User: The target is a Bacillus ribosomal-protein-serine acetyltransferase.

Target sequence: MTFQHRIGNIGYWIGEDAQGQGIVTKTVKCMTFAFAPEVDGFEIFCPVGHVRSERVAMKAGFQLDPNYQPKPAAAFLLKRYIRKLNH

Starting nanobody, numbered sequentially along the chain: QVQLVESGGGLVQPGGSLRLSCAASGFTISTSLMGWFRQDPGKEREFVAALQGLVGVIAYADSVKGRFTISRDNAKNTLYLQMNNPKPEDTAVYYCARRVVTDTNGVLTTETYWGQGTQVTVSS

Modelled complex:
């Protein structure tokens, strides 16, 4: 029983123009590809109502985690987007 | 020639802090995909943190999120790992890394350049 769940938590800031959003999406895809050998998956937390952040996550192949329960002490209500890897 | 030289390791108390540095030469970190990894003897190398500085994308392993911060100083061509509230489980050799992702006709490949490592020991 030594299996350890290794998840990479990705954060980003999005500029106000569409070009910034596209560049961030490409970079998230690149990072997930580059670090996939060392993790079992990735997660992104998006504040509720931050459509641009959610759009980046979805375009980078992440899916909303319907079972995530926001933490009570969090400064913002969050959604969790996950991408599990098939190793 | 690409070189990565880690420094700043040592003995730290639980709840204290330590900052690791990685001096880079032969390439510019400001446009590079950089990371920190760690390894205990006899175990696999573990991802700790990554930064793509050009566009501000950062990743952390769940085990260190909220305690460790990856950052850089472009003028010094130096990557940092700020280790706050370290735990005995964080004891390891820490490695700085550069990863280069190449897209050739839709096929992605990765090349990794490693530093020599710096020991961090968190007393129990």
């Amino acid at each position: 029983m030594t299996f350890q769940h290794r998840i990479g938590n990705i954060g980003y800031w999005i500029g106000e123009d569409a070009q910034g959003q596209g560049i961030v999406t490409k970079t998230v895809k690149c990072m997930t590809f580059a670090f996939a050998p060392e993790v079992d998956g990735f997660e992104i937390f998006c504040p509720v109502g931050h459509v641009r952040s959610e759009r980046v996550a979805m375009k980078a192949g992440f899916q909303l985690d319907p079972n995530y329960q926001p933490k009570p002490a969090a400064a913002f209500l969050l959604k969790r987007y996950i991408r599990k890897l098939n190793h | 020639q690409v070189q990565l030289v880690e420094s700043g390791g040592g003995l730290v108390q639980p709840g204290g802090s330590l900052r690791l540095s990685c001096a880079a030469s032969g390439f510019t970190i400001s446009t590079s995909l950089m990371g920190w990894f760690r390894q205990d003897p006899g175990k696999e190398r573990e991802f700790v943190a990554a930064l793509q500085g050009l566009v501000g994308v950062i990743a952390y392993a769940d085990s260190v999120k909220g305690r460790f911060t990856i950052s850089r100083d472009n003028a010094k061509n130096t990557l940092y790992l700020q280790m706050n509230n370290p735990k005995p489980e964080d004891t390891a050799v820490y490695y700085c890394a550069r990863r280069v992702v190449t897209d050739t006709n839709g096929v992605l490949t990765t090349e990794t350049y490693w530093g020599q490592g710096t020991q961090v020991t968190v007393s129990s």

All structures and binding outcomes here come from computation, not measurement.

The first trial is R99→L in the binder's CDR3. R99 lies against target A34 and F35, hydrogen-bonds to the A34 backbone and forms a salt bridge with E38. Is this mutation favourable?

Reply: No, it is predicted to be unfavourable, so the starting design remains the reference. Leucine still touches A34 and F35 but loses both polar interactions. A purely hydrophobic side chain may be a poor neighbour for the acidic E38.

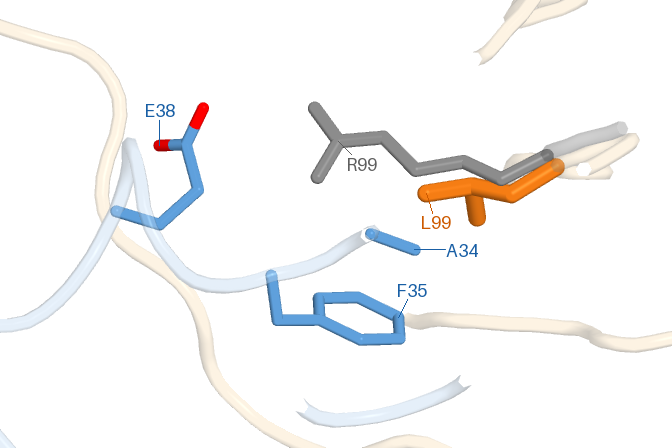
R99→L beside target A34, F35 and E38, with the old side chain gray, the new one orange and target residues blue. Here and below, any dashes link polar atoms that lie close in one sampled model; only those that persist from model to model count as bonds in the text.

User: Binder L51, in CDR2, only grazes target M31. State whether L51→I is favourable or unfavourable.

Reply: Unfavourable, according to the prediction. Isoleucine grazes M31 too, but binder A50 loses target M31 and binder R99 stops packing against A34, while other contacts form. Branching nearer the backbone may disturb the neighbours indirectly.

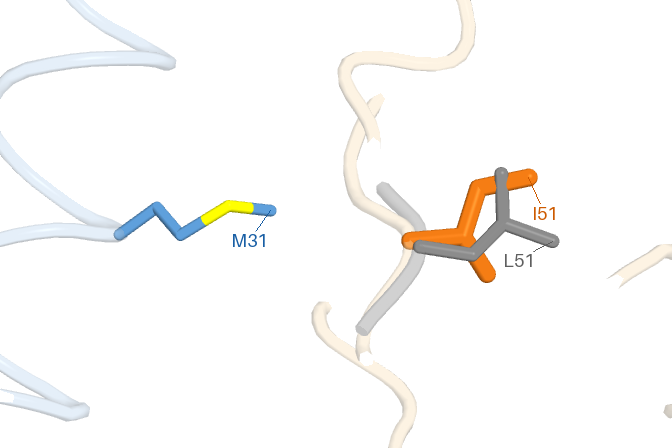
L51→I with target M31.

User: Binder A59 in CDR2 touches target I10, and T110 in CDR3 brushes target F33 and A34. What happens with A59→L and T110→S together?

Reply: Predicted binding increases, and this design becomes the reference. L59 reaches target G8, N9, I10, F35 and F42, while S110 only skims F33. Leucine plausibly fills a hydrophobic space between the target's strands and helix, though this trial alone cannot separate the mutations.

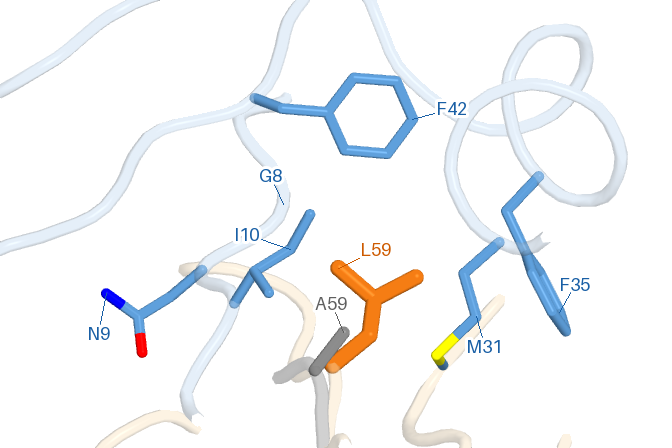
A59→L with target G8, N9, I10, M31, F35 and F42.

User: Which way does affinity move with S110→T, reverting that serine at the edge of target F33?

Reply: Upward, in the prediction, giving a new reference. The restored methyl group appears to help T110 settle against F33, and binder V101 gains target A34. Only A59→L now differs from the start, so the leucine can take credit for the earlier gain.

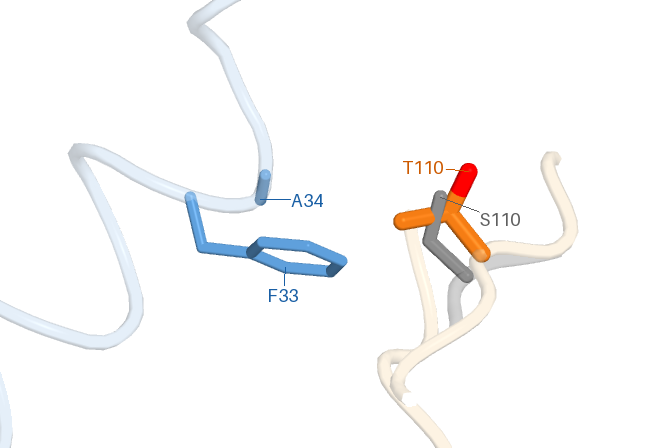
S110→T with target F33 and A34.

User: Binder L33, in CDR1, rests against target F35. What is the outcome of L33→S?

Reply: A large reduction in predicted binding. Serine hardly reaches target A34 and F35, and binder V55 loses target I23. A small polar side chain probably leaves this hydrophobic patch poorly covered, so L33 stays.

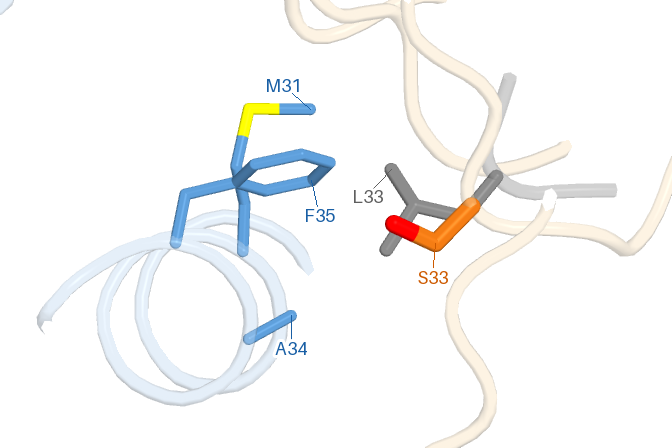
L33→S with target M31, A34 and F35.

User: Binder V57, in CDR2, sits against target helix residues T27, V28 and M31. Could you say whether V57→I is favourable?

Reply: No, it is modelled as unfavourable. Isoleucine keeps T27 and M31 and reaches Y12 and V24, but gives up V28, while binder L59 loses its contact with M31. The site seems closely fitted to valine, so even an extra carbon may displace useful packing.

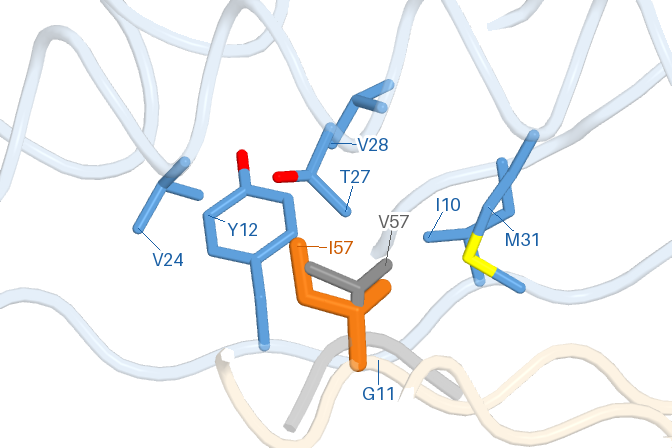
V57→I with target Y12, V24, T27, V28, M31 and their neighbours.

User: Binder L54, also in CDR2, makes only glancing contact with target I23. Is L54→I favourable or unfavourable?

Reply: Neither; it looks neutral in the prediction, and the reference keeps L54. Isoleucine has no lasting target contact, which suggests that the original touch contributes little.

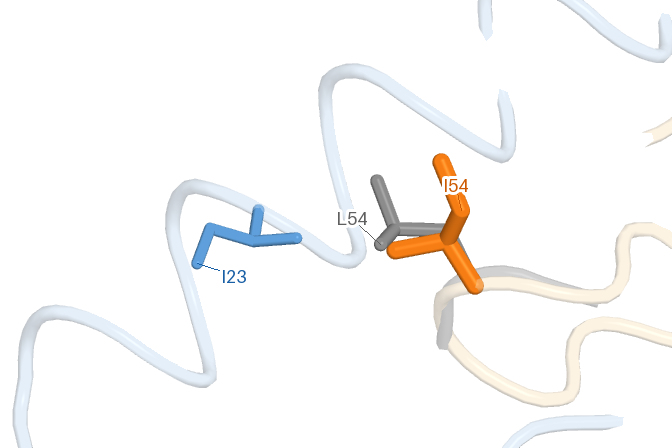
L54→I with target I23.

User: Binder I58, in CDR2, forms a backbone hydrogen bond with target G11. What happens if I58→W is introduced?

Reply: Binding is predicted to increase, and W58 joins the reference. The backbone bond remains, tryptophan lies against G11 and Y12, and binder G56 gains a backbone hydrogen bond with target W13. Glycine has no side chain, so G11 probably leaves room for a broad ring, which may steady the pairing along this strand.

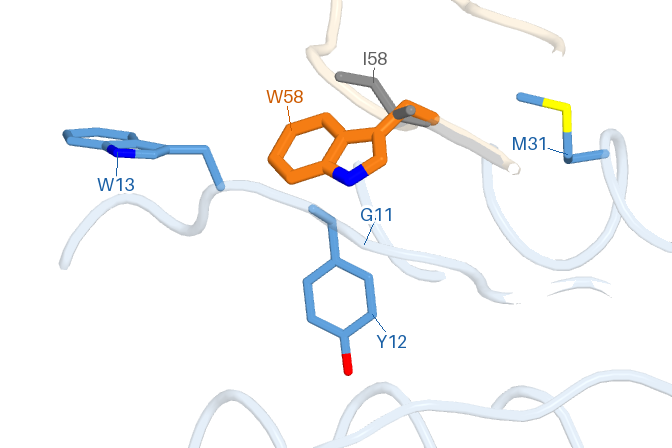
I58→W with target G11, Y12, W13 and M31.

User: In CDR3, binder V101 touches target C30, F33 and A34, and L108 touches that same F33. Where does affinity go with V101→A plus L108→P?

Reply: It is expected to stay about level, so neither mutation is kept. A101 retains F33 and A34 but loses C30, P108 still meets F33, and binder T110 comes away from it. This patch may tolerate smaller nonpolar residues, although the two effects could also offset each other.

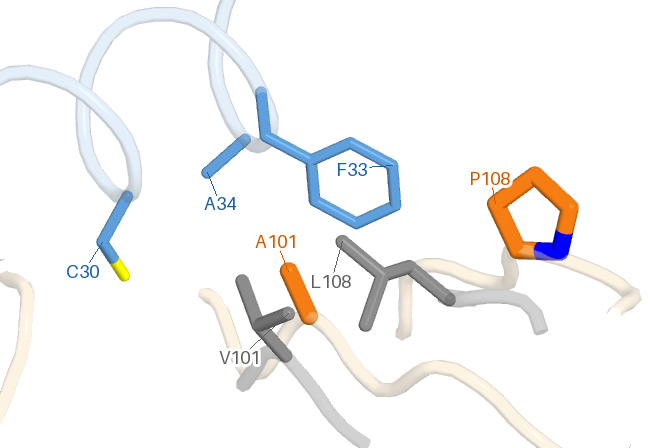
V101→A and L108→P with target C30, F33 and A34.

User: Binder A50, in CDR2, contacts target F35, while L59 now contacts G8, N9, I10, M31, F35 and F42. What is the outcome of A50→V with L59→N?

Reply: A large predicted reduction. V50 adds M31, and N59 hydrogen-bonds to the N9 backbone but loses both F35 and F42. Putting a polar amide in a hydrophobic space is a likely cost, though crowding by valine could share the blame.

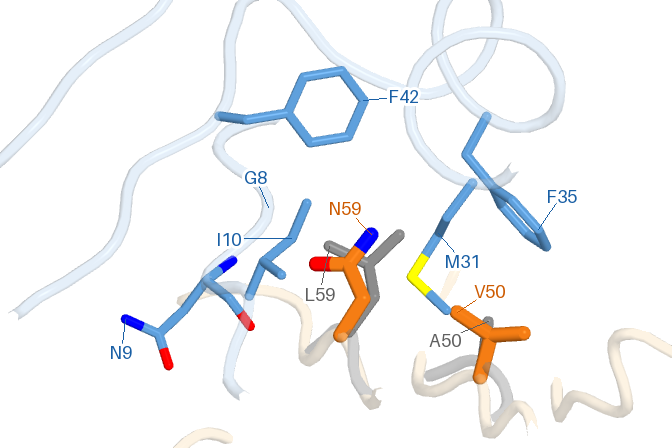
L59→N and A50→V with target G8, N9, I10, M31, F35 and F42.

User: Binder M34, in CDR1, has no consistent target contact, and V57 lies on target T27, V28 and M31. Is M34→W with V57→P favourable?

Reply: No, the pair is predicted to be strongly unfavourable. W34 makes no stable contact either, P57 loses M31, and binder V55 comes off target I23, V24 and T27. Proline may distort CDR2, or tryptophan may strain the nanobody's core; the trial cannot distinguish these.

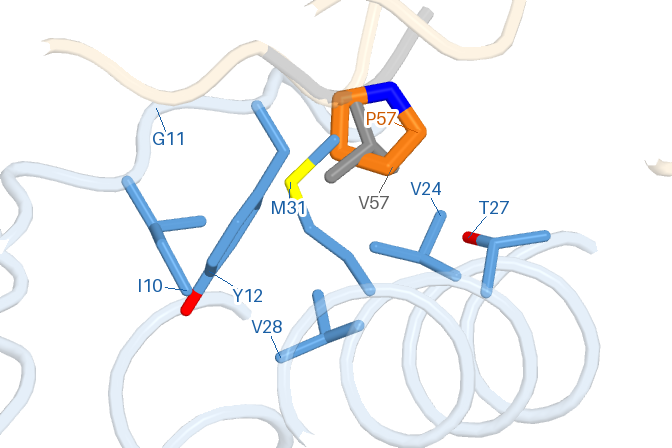
V57→P with target V24, T27, V28, M31 and nearby strand residues.

User: Binder T109, in CDR3, just brushes target F33. State whether T109→R is favourable or unfavourable.

Reply: Neither, as modelled, and T109 stays. Arginine also just brushes F33 and finds no charged partner, so this position probably lies outside the main interface.

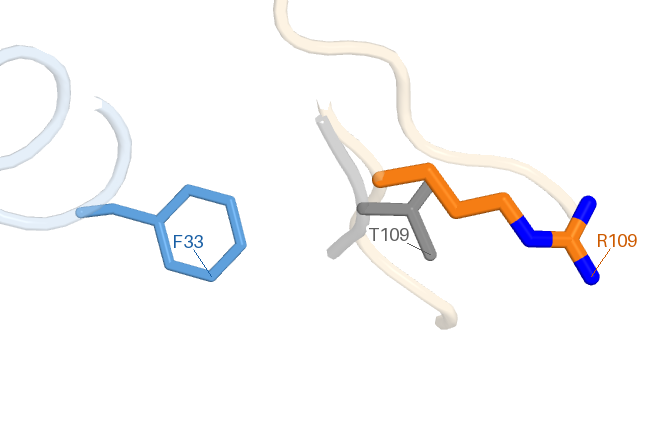
T109→R with target F33.

User: What happens to binding with A50→W alone, at the binder alanine that touches target F35?

Reply: Computed binding decreases. Tryptophan still touches only F35, while binder F37 loses that residue, F47 shifts from target E38 to V39, and L59 loses target N9. The large ring seems to crowd the binder side chains already gathered there.

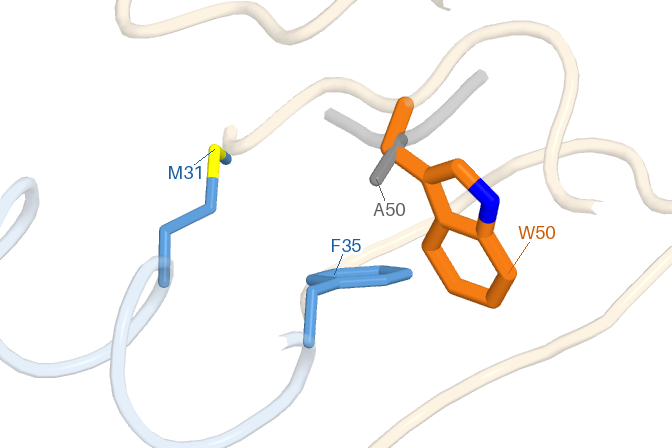
A50→W with target M31 and F35.

User: Which direction does affinity take with V101→F, where the binder's valine meets target C30, F33 and A34?

Reply: Downward, by the prediction. Phenylalanine touches the same residues, so the contacts do not explain the drop. It may simply be too bulky for a site where valine fits and alanine, alongside P108, is tolerated.

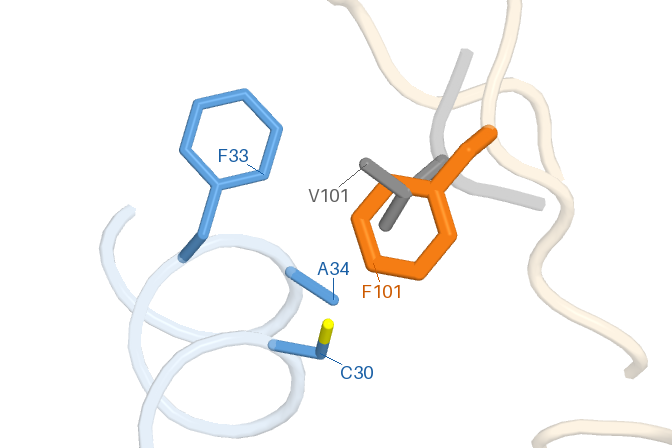
V101→F with target C30, F33 and A34.

User: Binder V55, in CDR2, lies against target I23, V24 and T27. What is the outcome of V55→S?

Reply: No meaningful shift is predicted, and the reference keeps V55. Serine touches and hydrogen-bonds to T27 but loses I23 and V24, and the backbone bond from binder G56 to target W13 disappears. The new polar contact may roughly compensate for the losses.

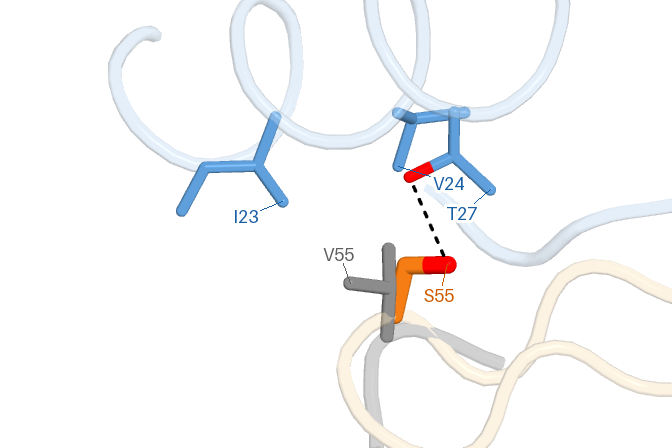
V55→S with target I23, V24 and T27.

User: Could you say whether R99→H is favourable, given the binder arginine's packing on target A34 and F35, hydrogen bond to A34 and salt bridge with E38?

Reply: It is predicted to be neutral, so R99 stays. Histidine keeps only F35, which suggests that the salt bridge is dispensable in this reference. Its polar ring may suit the surroundings of E38 better than leucine does, though the leucine trial uses the starting design and the contacts leave the difference unexplained.

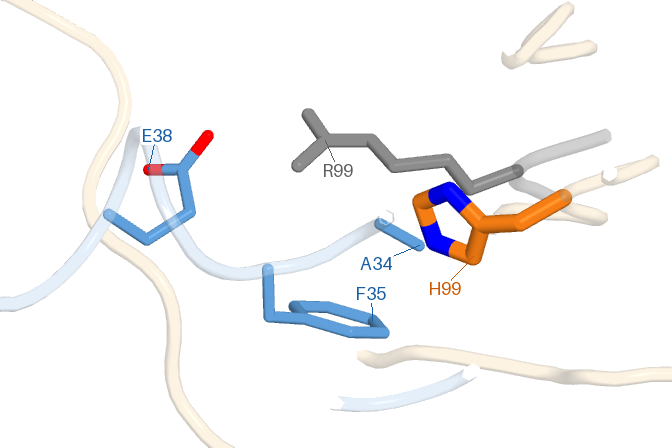
R99→H with target A34, F35 and E38.

User: Which design is best overall, and what does this target want from a binder?

Reply: The best carries A59→L and I58→W. It is predicted to bind far better than the start, with a confidently modelled interface.

Final sequence: QVQLVESGGGLVQPGGSLRLSCAASGFTISTSLMGWFRQDPGKEREFVAALQGLVGVWLYADSVKGRFTISRDNAKNTLYLQMNNPKPEDTAVYYCARRVVTDTNGVLTTETYWGQGTQVTVSS

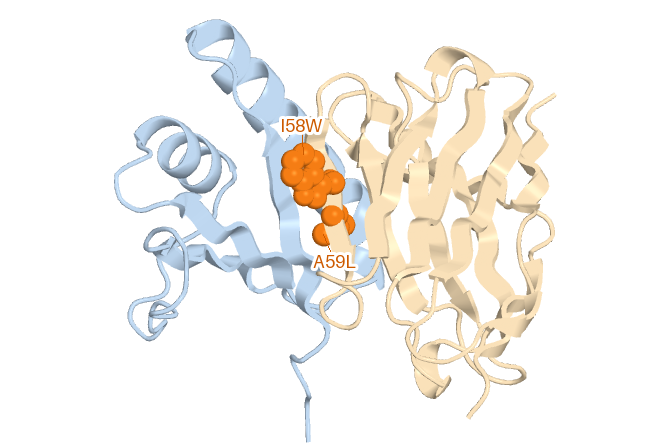
The final complex, with the target pale blue, the binder pale orange and the changed side chains as orange spheres.

The predictions favor a binder that pairs with the target's strand while covering the neighbouring hydrophobic helix. Binder G56, W58, Y60 and D62 form backbone hydrogen bonds with target W13, G11, N9 and I7, respectively. The gains come along this stretch, from a broad aromatic at binder position 58, over target G11 and Y12, and a leucine at 59, reaching I10, M31, F35 and F42.

Around target M31 and F35, the predictions favor hydrophobic binder residues of the right size: leucine at 33, alanine at 50 and valine at 57, with framework F37 and F47 also covering F35. Near target F33, they favor a compact side chain at 101 and threonine over serine at 110. Binder position 99, near target E38, accepts arginine or histidine, and positions 54, 55 and 109 tolerate the substitutions tried.

The changes to avoid, on these predictions, are serine at binder position 33, leucine at 99, isoleucine at 51 or 57, and large rings at 50 or 101. A50→V with L59→N and M34→W with V57→P are both strongly disfavored, though only judged as pairs.